# Recognition of a heterodisulfide reductase subunit B-like protein by a minibinder

The surface that this binder covers on its target, a heterodisulfide reductase subunit B-like protein, is built largely from the two ends of the chain. An N-terminal helical stretch presents a phenylalanine and a proline beside acidic residues, while a C-terminal helix and loop supply further charges and an isoleucine.

Target sequence: MVKYGLFLGCNISFNRPDVEVSMRSIFPALGIELDDLVGQSCCPTWGTMPSVDIVGWCAVAARNLALGEEKGIDLMTACNSCYGSLNEARHKMLTNPEIHRKVNEILATIGKRYEGKAKCRHVAWVLYKDVGLEKLKESIKYTLDGITVAVQPGCHFLWPSEVYPDKEEDPFNPKVLRELCEALGAEAPYYTKLIECCGMGALRSTDPEKSFKLVKEKMENIKEEIDADLIVTTCSSCLIQLDDAQERLRKEGKINFSIPVLHLVQVIALCMGFDPEKVAGICVTPRDEIIKRILENKR

Starting minibinder, 83 residues: AGITAMMQSSIQSLREAARNPSNREKVIELARKALDLADRLPNRSQRKRFYAALISSGSSIAPRTGNPEFADRIRKLVRERRA

Predicted complex (target, then binder):
Amino acid sequence: MVKYGLFLGCNISFNRPDVEVSMRSIFPALGIELDDLVGQSCCPTWGTMPSVDIVGWCAVAARNLALGEEKGIDLMTACNSCYGSLNEARHKMLTNPEIHRKVNEILATIGKRYEGKAKCRHVAWVLYKDVGLEKLKESIKYTLDGITVAVQPGCHFLWPSEVYPDKEEDPFNPKVLRELCEALGAEAPYYTKLIECCGMGALRSTDPEKSFKLVKEKMENIKEEIDADLIVTTCSSCLIQLDDAQERLRKEGKINFSIPVLHLVQVIALCMGFDPEKVAGICVTPRDEIIKRILENKR
Amino acid sequence: AGITAMMQSSIQSLREAARNPSNREKVIELARKALDLADRLPNRSQRKRFYAALISSGSSIAPRTGNPEFADRIRKLVRERRA
């Protein structure tokens, strides 16, 4: 049985416990065992932190990776920022022996060590490679038949691909999230702004008007080109950003429509018949209608 | 701005208290305090978001504490506020 340490980070832990419930529901049912990784913290921030103190940045990442390594397991996450920062820090330590040595000097002060063996995998890759599309199809009770999905892989699922343990995705023509949604029964057509940023992260804090403009442009592109019923993302930050920003844009009169947003693991949890209030309840943009449509599509 | 921080702080307090199984009533009391904060939010959509977050928090912590009733108790408290 394949086992992973469940790495939540601060975003899922404190903003999206419904994504956590979704992961804890679907992965055991798919034959993937989860370890709680007691003692985990936030992943290190992307912003300017690496350029200010690379050793400290890597030490935060290494401490979390070490929780899995001491148990002989890799981490698994549904947060793109965590996926990116943990694997980037691992890469820096593996390619810079002095950084790695200094990080372990810090970890030794708290009785820990990181040898560089444990890595962090994304839930989309675990579903795609370890579970596989056929087993996923066999595991659902409801399908996405008749539903058009706009896939949103998110920047840190796609880049920097050279540091990721799973390297098969073409960032300019991504397939993993599309194929996973198609396995659930959806149509997932290409749209021009598919790989563009959702505007979350540092941009949301430093220039909120530009952040919301990026969402407006993406929403209009999705509506015009594919008229999607649902946005499905592998990114917990995109989930929050696209859900929240749509409501503000609508209240300000800048868009006159809405498209519900779900994380991939929430969609799978709904398709498996788990309780929508527990696995998909947190939203500002309404989603009751799309959930009803899913639950009417018995397999 | 401050609404997101209040929700995050409330969920963090619940998760921390829930690490000790003997804190059953403290977890419920923290949920009540979080609901009181949510009730004061003027924006209905943000209030509903906060309620939903508390329901999911109860479901996420119950298995790890060996206390399955948290999910049901928190959901009941939320439904009383919606009435």

Binder helix 1 lies against target Phe14, helix 3 spans both regions, and helix 4 directs three arginines toward target Glu277. All structures and binding effects described here are computed rather than measured.

## Step 1. Lysine in place of Arg49

With lysine at binder position 49, the predicted interaction with the target is strengthened. The original arginine, on helix 3, only grazes target Asp244, Ile282, Cys283 and Val284. Lysine forms a salt bridge with Asp244 and rests against the other three, suggesting that its shorter chain fits along this loop while placing its charge well. The mutation is kept.

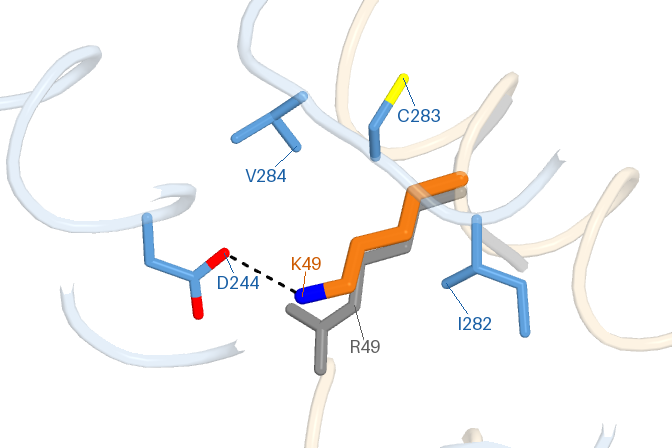
Lysine (orange) in place of binder Arg49 (gray), with target Asp244, Ile282, Cys283 and Val284 (blue). The close-ups each come from a single predicted structure, whose polar contacts are dashed; some don't hold up in repeat predictions, and the text doesn't count them.

## Step 2. Leucine in place of Arg15

Leucine at binder position 15 brings far poorer predicted binding. The helix 1 arginine lies against target Ser13 and Phe14 and pairs with Glu20, whereas leucine retains only Phe14. A new contact between binder Pro63 and target Arg24 apparently cannot compensate, and Arg15 stays.

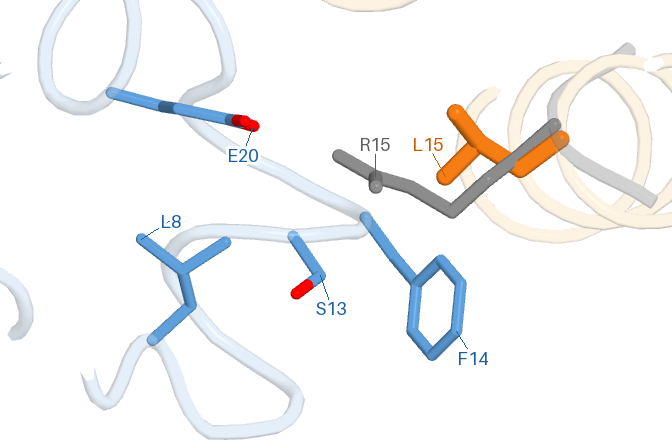
Leucine in place of binder Arg15, with target Ser13, Phe14 and Glu20.

## Step 3. Leucine in place of Ala53

The binder's Leu53 mutant is classed as strongly affinity-reducing in the prediction. Alanine on helix 3 touches only target Ile282; leucine also reaches Asn15 and Pro17. Meanwhile, binder Gln8 loses its hydrogen bond and packing with Asn15, and binder Ile11 loses Pro17. The larger side chain seems to crowd out helix 1, and alanine is retained.

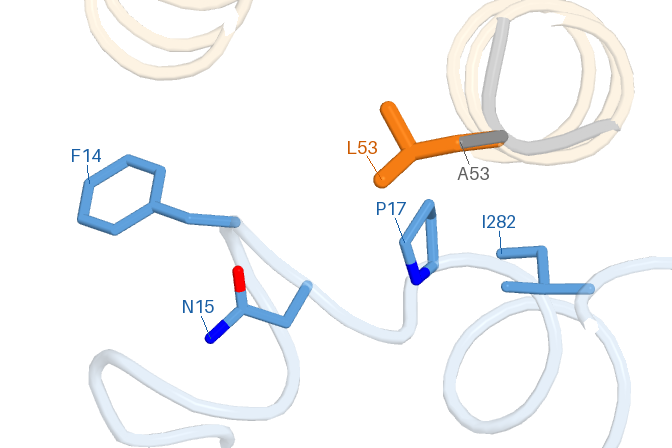
Leucine in place of binder Ala53, with target Asn15, Pro17 and Ile282.

## Step 4. Tyrosine in place of Met7

With tyrosine at binder position 7, computed affinity goes down. Methionine on helix 1 brushes target Phe14 and Asn15, but tyrosine finds no lasting partner. Binder Gln8, Ile11 and Arg15 also lose packing against target Asn15, Pro17 and Ser13, respectively, as though the ring unsettles the helix. Met7 stays.

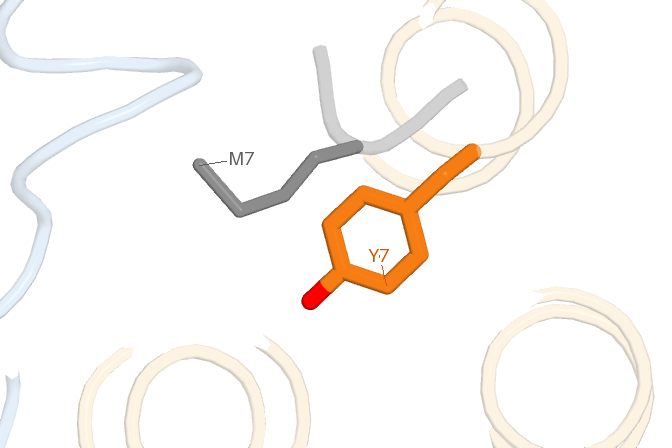
Tyrosine in place of binder Met7, with the old binder laid onto the new pose and no target residue near enough to draw.

## Step 5. Alanine in place of Ile11, glutamine in place of Arg15

The predicted affinity of the Ala11, Gln15 binder comes out far behind the best design so far. The original helix 1 pair covers target Ser13, Phe14 and Pro17 and bridges to Glu20; the variant cannot be placed reliably. Nonpolar bulk and charge disappear together, so their effects cannot be separated. Neither mutation is kept.

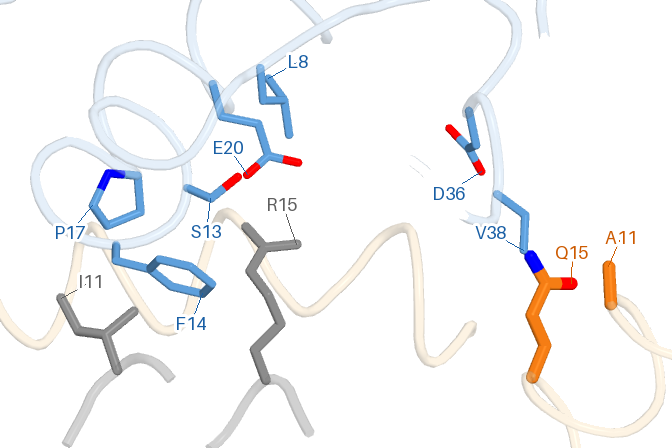
Alanine and glutamine in place of binder Ile11 and Arg15, laid onto the earlier pose beside target Ser13, Phe14, Pro17 and Glu20.

## Step 6. Valine in place of Arg15

In the binder's Val15 variant, the modelled interaction is greatly weakened, and no dependable bound arrangement emerges. Short and uncharged, valine cannot reproduce arginine's salt bridge to target Glu20, a plausible cause of the loss. The mutation is dropped.

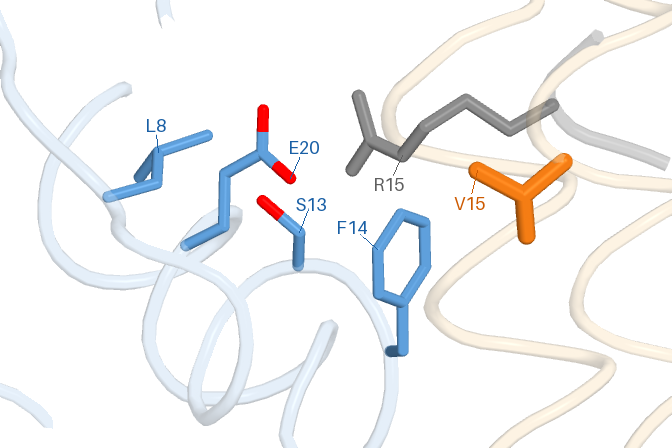
Valine in place of binder Arg15, laid onto the earlier pose beside target Ser13, Phe14 and Glu20.

## Step 7. Glutamine in place of Ala52

The result of glutamine at binder position 52 is poorer predicted binding. From helix 3, both side chains rest on target Gly281 and Ile282, so the contacts do not explain the decline. Alanine remains.

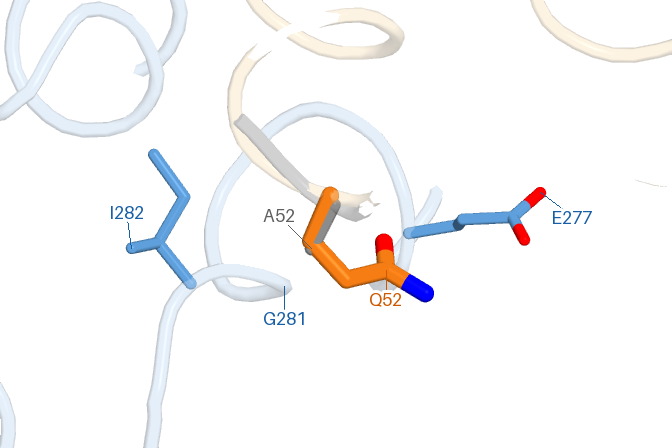
Glutamine in place of binder Ala52, with target Glu277, Gly281 and Ile282.

## Step 8. Leucine in place of Arg82

Leucine at binder position 82 is predicted to be strongly affinity-reducing. The helix 4 arginine forms a salt bridge with target Glu277, while the variant has no trustworthy placement. Losing that charge may loosen this end of the interface. Arg82 is retained.

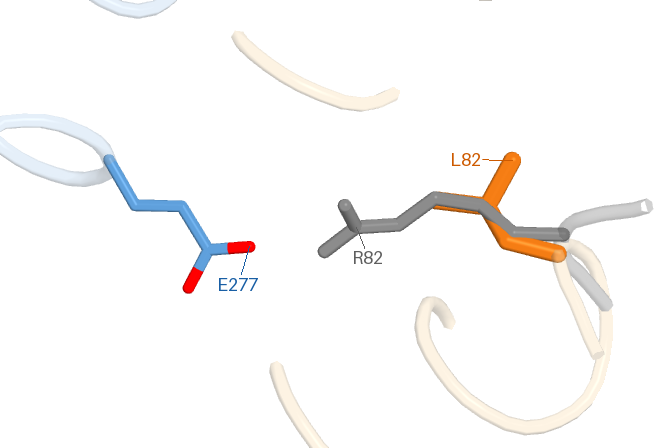
Leucine in place of binder Arg82, laid onto the earlier pose beside target Glu277.

## Step 9. Leucine in place of Ile11

With leucine at binder position 11, expected affinity falls. Both isomers contact target Phe14 and Pro17 from helix 1. Isoleucine's branching may fit these rings more closely, although the contacts show no difference. Ile11 stays.

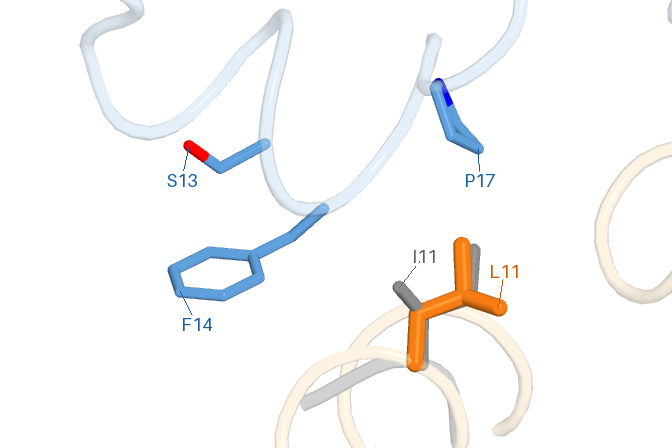
Leucine in place of binder Ile11, with target Ser13, Phe14 and Pro17.

## Step 10. Serine in place of Ala52, alanine in place of Ser60

The computed affinity of the Ser52, Ala60 binder comes out ahead of the best design so far. Ser52 keeps the contacts with target Gly281 and Ile282 and adds a hydrogen bond to the Gly281 backbone. Farther along helix 3, Ala60 rests on target Glu20 as serine does. The hydrogen bond is an attractive explanation, but neither mutation is tested alone. Both are carried forward.

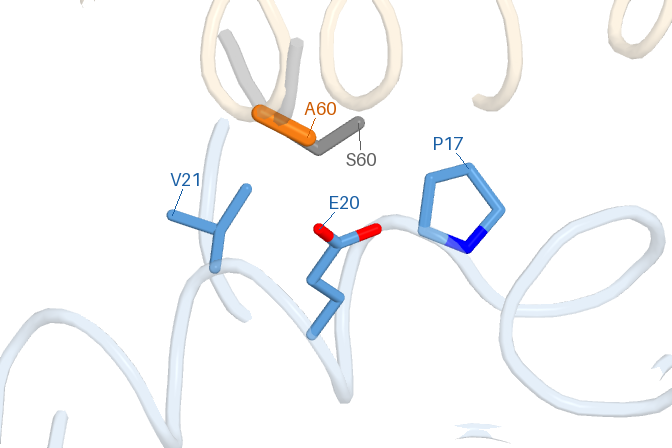
Alanine in place of binder Ser60, with target Pro17, Glu20 and Val21.

## Step 11. Leucine in place of Arg15

With Leu15 in the updated binder, the predicted interaction is again greatly weakened. Arginine still engages target Ser13, Phe14 and Glu20, and this time the leucine variant cannot be positioned with confidence. The helix 3 mutations do not appear to lessen the need for Arg15, which stays.

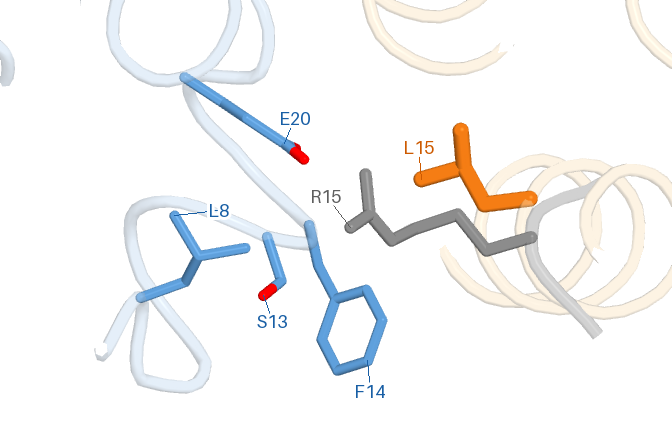
Leucine in place of binder Arg15, laid onto the earlier pose beside target Ser13, Phe14 and Glu20.

## Step 12. Tryptophan in place of Ala71

Tryptophan at binder position 71 gives much poorer modelled binding. Alanine on helix 4 just reaches target Lys278, but the indole makes no stable target contact. Binder Arg64 gains a salt bridge to target Asp36, while binder Arg15 and Ser59 lose target Ser13 and Val21, respectively. The added bulk may disturb how the helices sit, and the mutation is dropped.

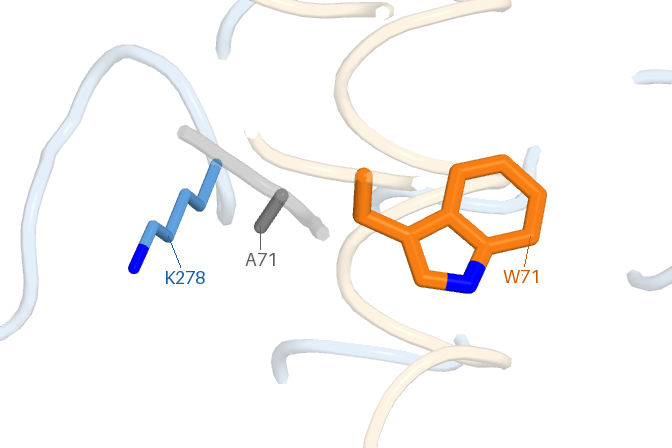
Tryptophan in place of binder Ala71, with target Lys278.

## Step 13. Lysine in place of Arg79

The binder's Lys79 mutant is predicted to be roughly affinity-neutral. Arginine's salt bridge to target Glu277 disappears, and lysine gains no steady partner. Binder Arg75 and Arg82 also pair with that glutamate from helix 4, perhaps making a third bridge redundant. The design keeps Arg79.

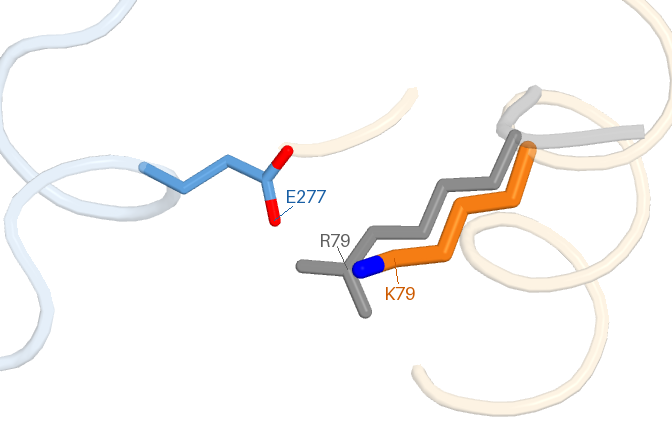
Lysine in place of binder Arg79, with target Glu277.

## Step 14. Glutamine in place of Pro63

With glutamine at binder position 63, predicted affinity goes up. Proline has no persistent target contact, whereas glutamine lies against target Val21 and Arg24 and hydrogen-bonds to Ser25. The gain probably reflects this wider interface, and removing a proline may also steady helix 3. The mutation is kept.

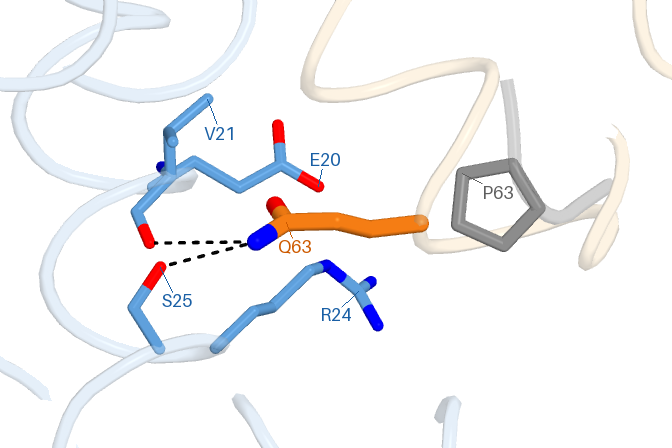
Glutamine in place of binder Pro63, with target Val21, Arg24 and Ser25.

## Step 15. Histidine in place of Arg15

The modelled affinity of the His15 binder falls far behind the best design so far. The binder shifts on the target, and histidine only skims target Ser13, without arginine's Phe14 contact or Glu20 salt bridge. It is probably too short and too seldom charged to substitute. Arg15 remains.

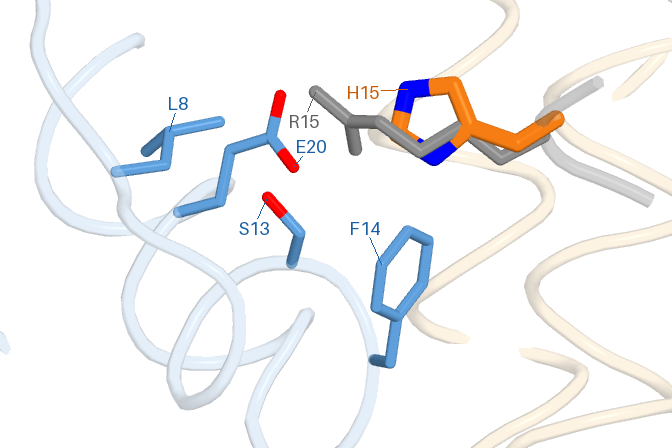
Histidine in place of binder Arg15, with target Ser13, Phe14 and Glu20.

## Step 16. Arginine in place of Gln8

In the binder's Arg8 variant, the predicted interaction is essentially preserved. Glutamine on helix 1 touches and hydrogen-bonds to target Asn15, while arginine leans on target Phe14 instead. The exchange appears about even, and Gln8 is retained.

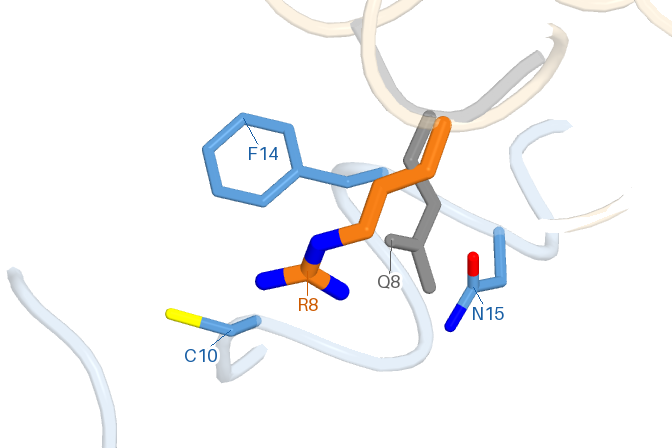
Arginine in place of binder Gln8, with target Cys10, Phe14 and Asn15.

## The final design

The best design overall comes from step 14 and carries Lys49, Ser52, Ala60 and Gln63. Its predicted binding is far better than that of the starting design, and its interface is modelled with confidence.

Final sequence: AGITAMMQSSIQSLREAARNPSNREKVIELARKALDLADRLPNRSQRKKFYSALISSGSAIAQRTGNPEFADRIRKLVRERRA

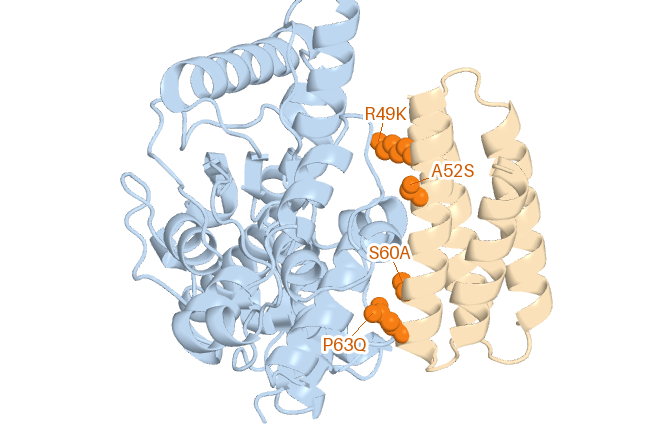
The final complex, with the target pale blue, the binder pale orange and the side chains that differ from the start as orange spheres.

## What this target wants from a binder

On binder helix 1, the predictions favor arginine at 15, long enough to cover target Ser13 and Phe14 and charged to meet Glu20. They also prefer isoleucine to leucine at 11, against target Phe14 and Pro17.

On helix 3, they favor lysine at 49 for target Asp244 and the nearby loop, and glutamine at 63 for target Ser25. Small residues suit the positions between: alanine at 53, and serine at 52 together with alanine at 60. On helix 4, arginine at 82 is favored opposite target Glu277, while the salt bridge from 79 appears dispensable.

The predictions argue against shorter, neutral residues at binder position 15, leucine at 82, and the bulkier replacements tried at 7, 52, 53 and 71. They favor added polar contacts that leave the neighboring packing largely intact.